Interviewer: A phenylalanine on a helix, near several hydrophobic strand residues, marks the site on our target, the ribonuclease P protein component from Candidatus Borkfalkia.

The target sequence is: MYTRLKKNNEFQRLFTRGKKCFSPALIILYMPSDRMRLGVCVSKKHGKSVRRNRIKRLLREAFRRECPLFPRGYSVILIPKQAEEYSLSAFEKSLHSAMTREGLLK

The starting nanobody is: QVQLVESGGGLVQAGGSLRLSCAASGRTSSIYFMGWFRQAQGKEREFVATIWVDYGMTYYTNSVKGRFTISRDDATNTVYLQMNSLKPEDTAIYYCAAIRFSKNFNIRDPNNVAYWGQGTQVTVSS

Predicted structure:
């Protein structure tokens, strides 16, 4: 279970102190936290409002599925790379790959 | 590569205003933050303000909050710094900066800036 990042200063902490990892579908920012927290960042580069909202839903579902595998609490920002199409499986695989490489698996 | 061209610097009386512009060109798709740093004579280059390019979230150093406003025009790929209520302490060379993500990046750290402009002088007289 995770809560959403909402405040501008929560995002700023990740942008000033967080670590960054690249994966095939995602850029991932993370730092230790007392609870699992998620921010998703989808911009106008990814499409119009309806398409952006779908991408946000896919990112949140991918994170929900991987959330139990984290060894402790982290605040995480997910930024999708620009792509022709977006899928839950691609996001989930990219997130898991980044967690493996960064040592973020239980 | 990315090129950054600043304009709008000059001499102004304390209490006055200036608006700086920075036009970005080249391969800007990897740039996530654009902003301004400044360097006063004899001092290190310091963070002033930055904007998250595609979201418009803004961050400022404490000494300029409420006086400076950073903004961006998506159509022209140009970032602006509106500087109001200028003080002599704001005198510096102002550099446009473009920031790419790195593993341990810090948007306030000049060492994480990927591209710099040439700088524009701002002088505030009393």
């Amino acid at each position: 279970m995770y809560t959403r990042l909402k405040k501008n200063n929560e995002f700023q902490r990740l942008f000033t102190r967080g670590k960054k990892c690249f994966s095939p579908a995602l850029i991932i920012l993370y730092m230790p936290s007392d609870r699992m927290r998620l921010g998703v960042c989808v911009s106008k580069k990814h499409g119009k409002s309806v398409r952006r909202n779908r991408i946000k839903r896919l990112l949140r579902e991918a994170f929900r599925r991987e959330c139990p595998l984290f060894p402790r609490g982290y605040s995480v920002i997910l930024i999708p790379k620009q792509a022709e199409e977006y899928s839950l499986s691609a996001f989930e695989k990219s997130l898991h790959s980044a967690m493996t490489r960064e040592g973020l698996l239980k | 590569q990315v090129q950054l061209v600043e304009s709008g610097g000059g001499l102004v009386q304390a209490g006055g205003s200036l608006r700086l512009s920075c036009a970005a060109s080249g391969r800007t798709s990897s740039i996530y933050f654009m902003g301004w740093f400044r360097q006063a004579q004899g001092k290190e280059r310091e963070f002033v303000a930055t904007i998250w390019v595609d979201y418009g979230m803004t961050y400022y150093t404490n000494s300029v909050k409420g006086r400076f406003t950073i903004s961006r025009d998506d159509a022209t790929n140009t970032v602006y710094l509106q500087m109001n209520s200028l003080k002599p302490e704001d005198t510096a060379i102002y550099y446009c900066a473009a920031i790419r993500f790195s593993k341990n990046f810090n948007i306030r750290d000049p060492n994480n800036v990927a591209y710099w402009g040439q700088g524009t002088q701002v002088t505030v007289s009393s």

How should we read the comparisons?

Designer: Every structure and outcome here is a model's prediction, and none is an experimental measurement. Each candidate is compared with the parent, the best design so far. Numbering runs sequentially along each chain, without an antibody scheme, and residues belong to the binder unless I assign them to the target. The starting design has no reliably predicted placement.

Interviewer: What happens with W52L in CDR2 and S102Q in CDR3?

Designer: The candidate ranks about level, so the parent stays. L52 only grazes target C41, and Q102 only brushes target F22, which probably adds little buried surface.

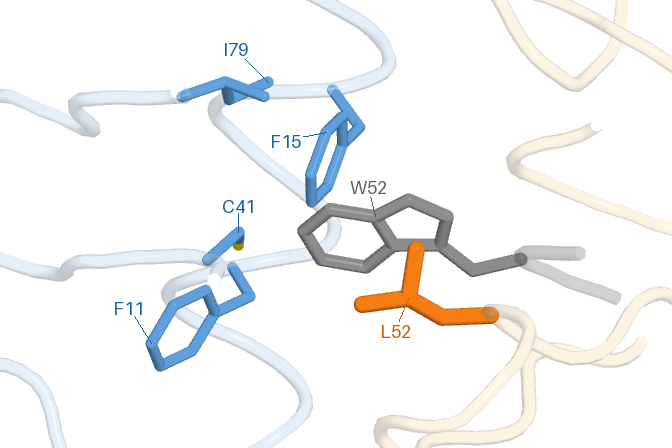
W52L near target F11, F15, C41 and I79, with the old side chain gray, the new one orange and target residues blue. The close-ups each come from a single predicted structure, whose polar contacts are dashed; the discussion ignores those that don't recur across predictions.

Interviewer: And I107L with R108F, in CDR3?

Designer: The prediction is essentially unchanged, and neither edit is kept. The loop is more hydrophobic, but the nanobody's placement remains uncertain.

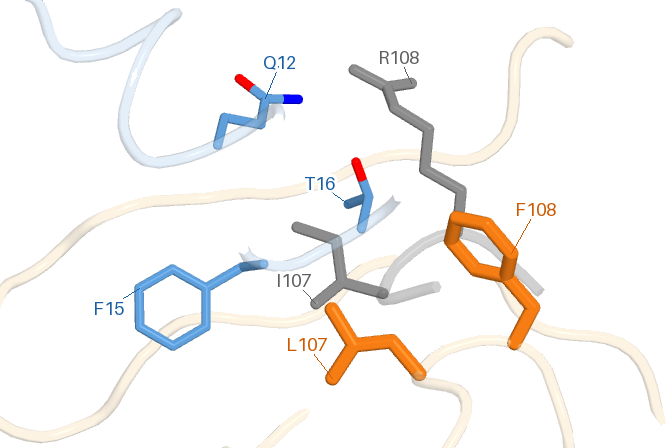
I107L and R108F near target Q12, F15 and T16.

Interviewer: What about Y32R in CDR1 with M57H in CDR2?

Designer: That pair underperforms in silico. Both side chains become more polar, but there are no dependable contacts to explain the loss.

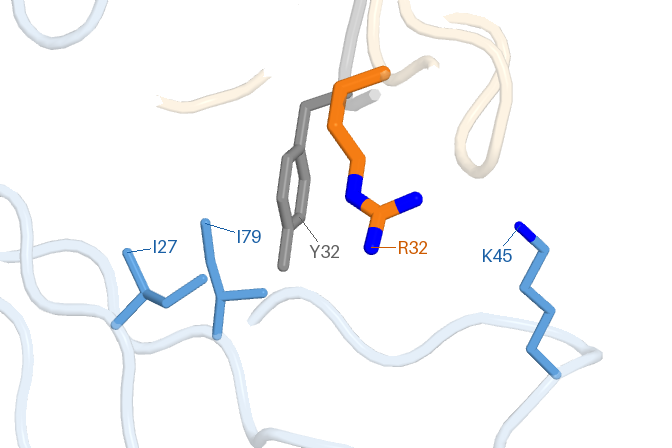
Y32R near target I27, K45 and I79.

Interviewer: How do F33R in CDR1 and D54N in CDR2 fare?

Designer: They come out behind in the prediction. Added positive charge may suit this basic target poorly, though no trustworthy pose supports that inference.

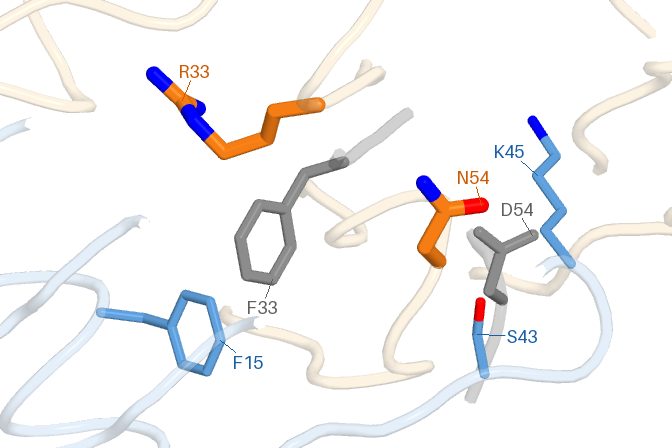
D54N and F33R near target F15, S43 and K45.

Interviewer: And K103L with F105M, in CDR3?

Designer: A predicted loss. A charge and an aromatic ring go together, and with the placement unresolved I cannot say which matters.

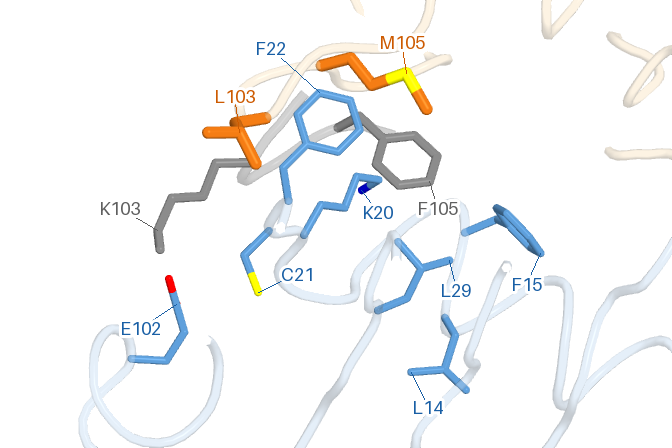
F105M and K103L near target F15, K20, F22 and E102.

Interviewer: What does Y55R in CDR2 do alongside F105L?

Designer: The candidate ranks worse. It gives up two aromatic rings, but the complex is too uncertain to show a cause.

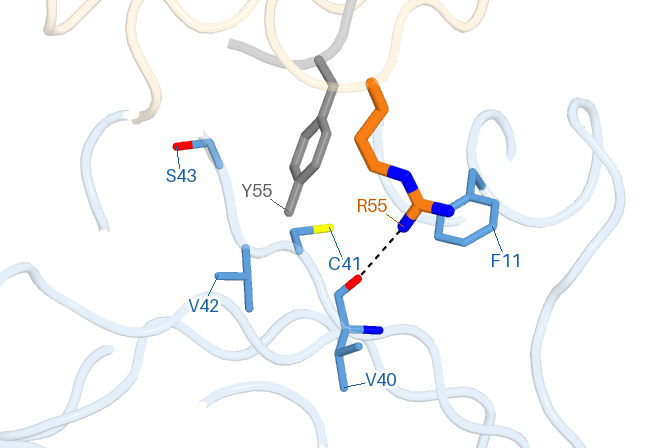
Y55R near target F11, C41, V42 and S43.

Interviewer: And Y59R alone, in CDR2?

Designer: It also underperforms in silico. Tyrosine is preferred to arginine here, although neither version settles on the target well enough to show why.

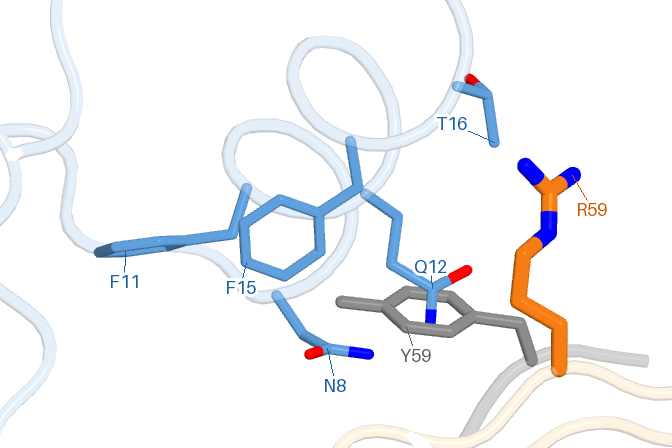
Y59R near target N8, Q12 and F15.

Interviewer: What about W52M?

Designer: A large predicted gain, and this becomes the parent. The nanobody now has a well-defined placement, with M52 resting against target F15. Since leucine, tried alongside S102Q, brings no such gain, I infer that a flexible, unbranched chain fits where bulky tryptophan and branched leucine fit less well.

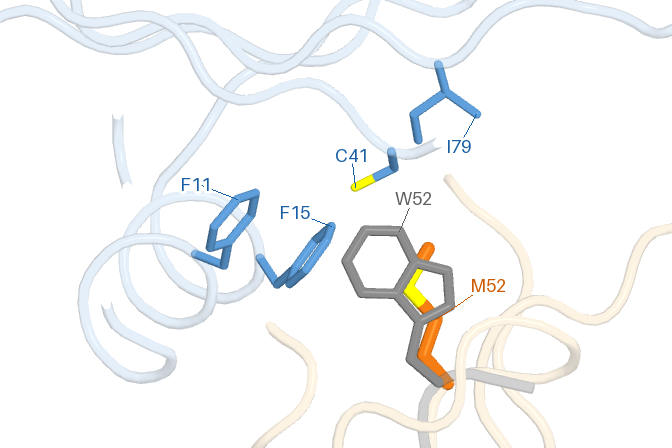
W52M near target F11, F15, C41 and I79.

Interviewer: On that parent, what do K103E and F105L do?

Designer: They rank far worse, and the placement becomes uncertain again. In the parent, K103 forms a salt bridge with target E102 and a backbone hydrogen bond with target K20, while F105 lies against target F15 and L29. Glutamate could repel the acidic partner and leucine could underfill the hydrophobic patch, so either may be responsible.

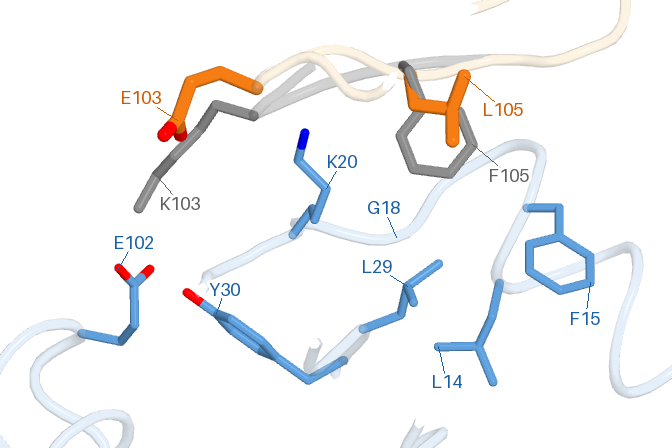
K103E and F105L laid onto the parent's pose, near target F15, K20, L29 and E102.

Interviewer: And F101Y with N106P, in CDR3?

Designer: That candidate comes out far behind in the prediction, without a dependable pose. The parent's F101 nestles among target F15, K20, I27, L29 and I79, a largely nonpolar setting where a hydroxyl may be costly. N106 touches target T16, and proline there could distort the loop. The two effects are not separated.

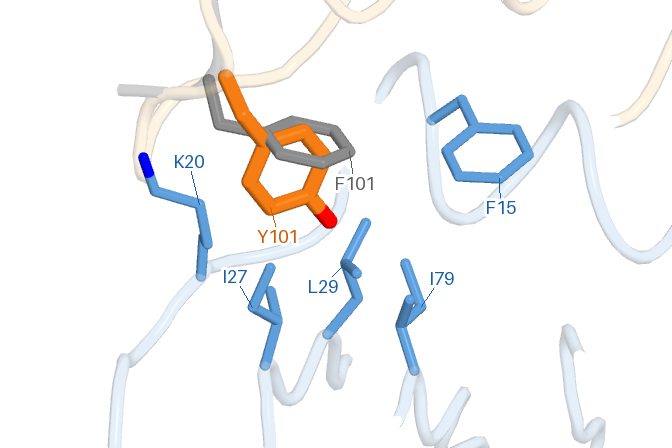
F101Y laid onto the parent's pose, near target F15, I27, L29 and I79.

Interviewer: How does Y59N compare?

Designer: It is a large predicted loss. Tyrosine spans N8, Q12 and F15 on the target helix, whereas asparagine reaches only that Q12. Elsewhere, D54 loses its salt bridge to target K45 and F101 its backbone hydrogen bond to target K20, despite new contacts from S29 and D54. With arginine also disfavored, the broad ring seems to be what matters.

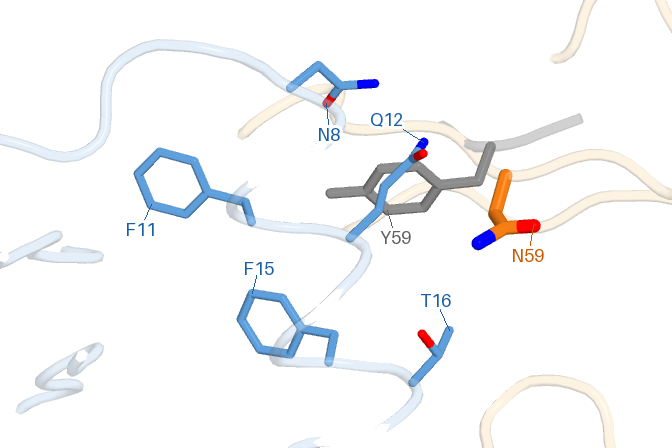
Y59N near target N8, Q12 and F15.

Interviewer: What about Y32D?

Designer: It underperforms heavily in silico. Y32 leans on target I27, and with aspartate the model no longer places the nanobody reliably. A charge beside that hydrophobic strand residue may be unwelcome.

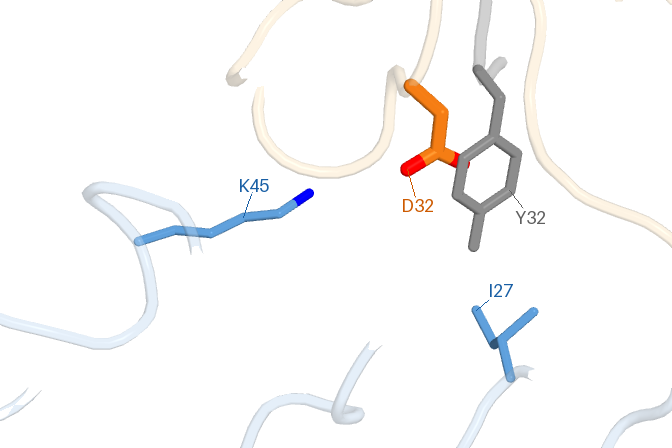
Y32D near target I27 and K45.

Interviewer: And M57R in CDR2 with N112A in CDR3?

Designer: The pair comes out ahead in the prediction, and both edits carry forward. M57 lies against target F11 and F15, while R57 keeps the first contact and hydrogen bonds to target N8. Position 112 has no lasting contact either way. M52 also gains target C41, and F105 takes over target K20 from F101. Arginine's long stem and polar tip plausibly suit this spot, but its contribution is not isolated.

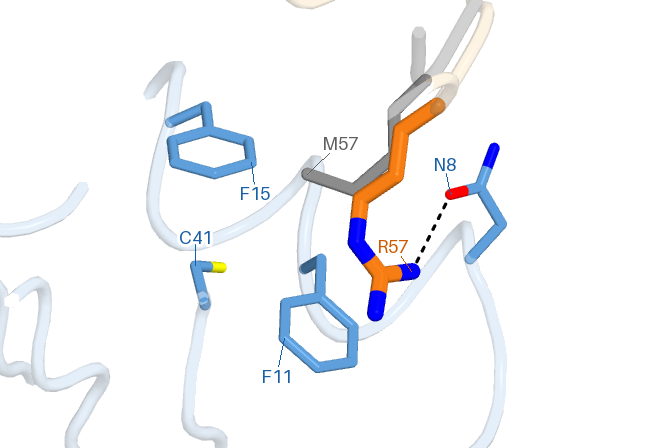
M57R near target N8, F11, F15 and C41.

Interviewer: What follows from S102F with F105Q?

Designer: A large predicted loss, with no clear placement. The parent's S102 just skims target K20 and F22, so a ring there might crowd the loop. F105 sits against target F15 and K20, where polar glutamine may be a poor substitute.

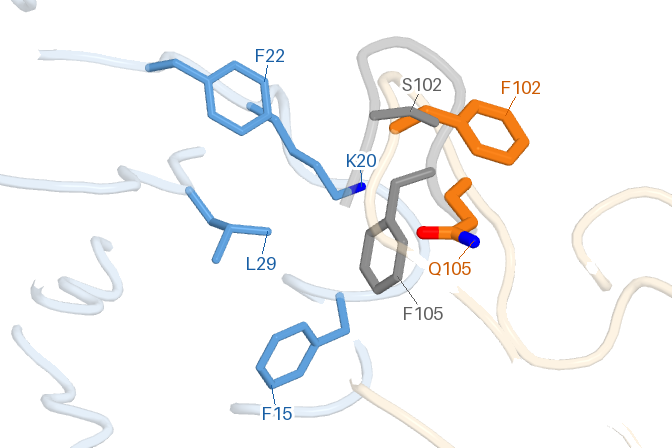
F105Q and S102F near target F15, K20, F22 and L29.

Interviewer: And F33G with N106V?

Designer: They rank far worse, and the pose becomes doubtful. In the parent, F33 meets target F15 and N106 meets target T16. Glycine removes a ring and valine replaces a polar amide, either of which could weaken the fit along the helix.

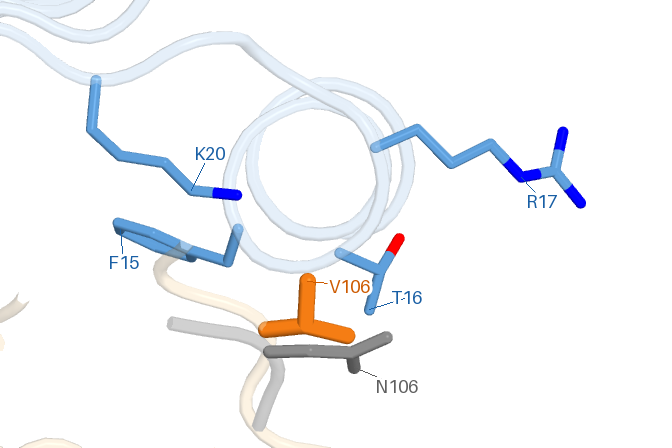
N106V laid onto the parent's pose, near target F15, T16, R17 and K20.

Interviewer: How about R57M with S102G?

Designer: This candidate comes out behind in the prediction. Methionine still touches target F11 but loses the hydrogen bond to target N8. G102 gains a backbone hydrogen bond to target K20 as F105 loses its own. That fits a useful role for arginine, though glycine may contribute by loosening CDR3.

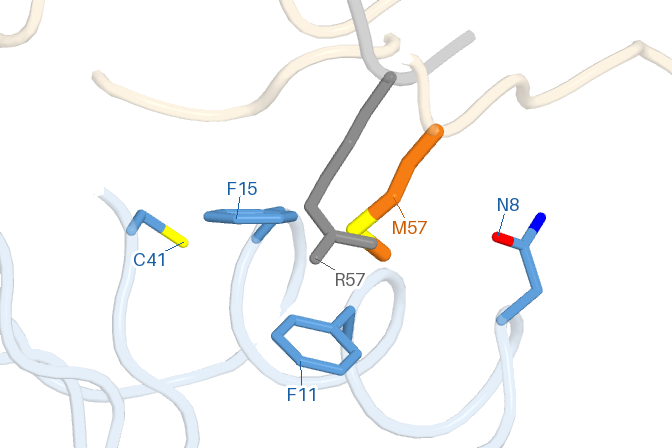
R57M near target N8, F11, F15 and C41.

Interviewer: What do Y32P in CDR1 and N111R in CDR3 do?

Designer: Together they outperform the parent in silico, and both are kept. Y32 by now only grazes target I27 and I79, and neither P32 nor either residue at 111 holds a steady contact. In CDR2, however, D54 and Y55 gain hydrogen bonds to the backbone of target K44 and V42, respectively. The benefit looks indirect, and the contacts do not reveal which edit supplies it.

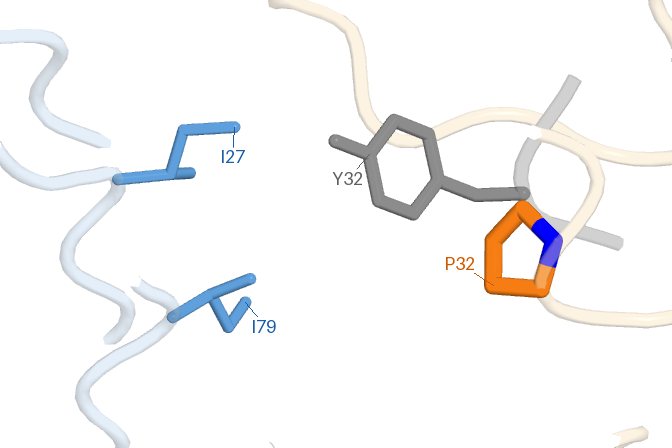
Y32P near target I27 and I79.

Interviewer: And P32Y with F105L?

Designer: That ranks far worse. The restored Y32 scarcely reaches target I27. L105 keeps its contact and backbone hydrogen bond with target K20, but loses target F15 and L29. M52 also loses target C41, and D54 trades its hydrogen bond to target K44 for a salt bridge with target K45. Losing the ring at 105, the proline, or both could explain it.

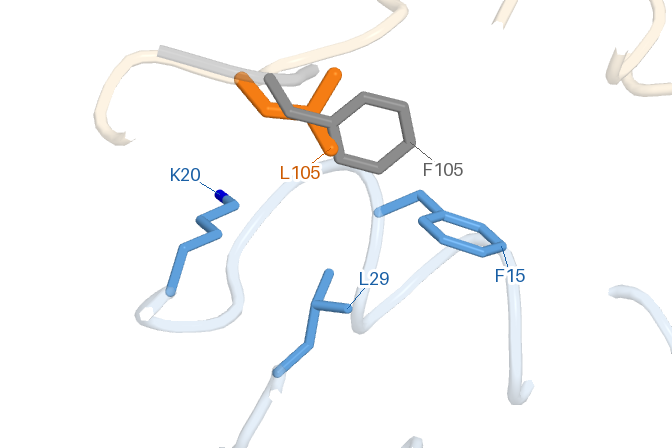
F105L near target F15, K20 and L29.

Interviewer: Which design stands best overall?

Designer: The one carrying Y32P, W52M, M57R, N111R and N112A. It ranks far better than the start and has a confidently predicted interface.

Its sequence is: QVQLVESGGGLVQAGGSLRLSCAASGRTSSIPFMGWFRQAQGKEREFVATIMVDYGRTYYTNSVKGRFTISRDDATNTVYLQMNSLKPEDTAIYYCAAIRFSKNFNIRDPRAVAYWGQGTQVTVSS

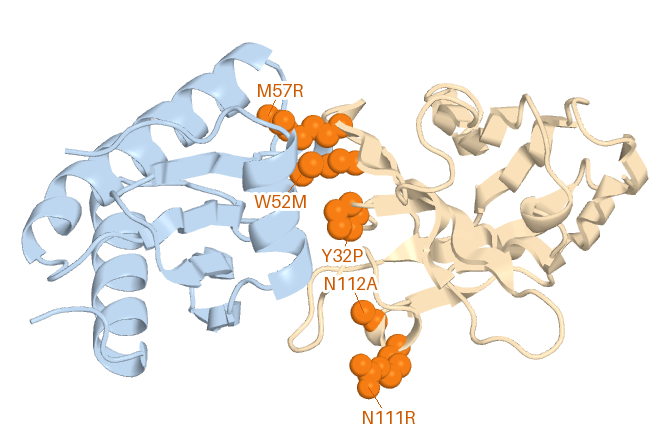
The whole final complex, with the target pale blue, the binder pale orange and side chains that differ from the start as orange spheres.

Interviewer: So what does this target want from a binder?

Designer: The predictions favor a hydrophobic collar around target F15, formed by F33, M52, Y59, F105 and I107. Single edits give the clearest support to flexible methionine at 52 and aromatic tyrosine at 59. Every candidate replacing F105 falls behind, though always with a second edit present. On the target strands, F101 covers target I79 and K103 lies along target F22.

Around that core, they favor hydrogen bonding: R57 and the T58 backbone to target N8, R108 to target Q12, and N106, Y55 and D54 to the backbone of target T16, V42 and K44. The backbones of F105 and I107 bond to target K20 and F15, and framework D74 forms a salt bridge with target K44. Proline at 32 is favored in combination with R111.

They argue against tryptophan at 52, arginine or asparagine at 59, and aspartate at 32. With less certainty, because the edits come in pairs, they also discourage removing the rings at 33 and 105, adding a hydroxyl at 101, reversing the charge at 103 or replacing the amide at 106.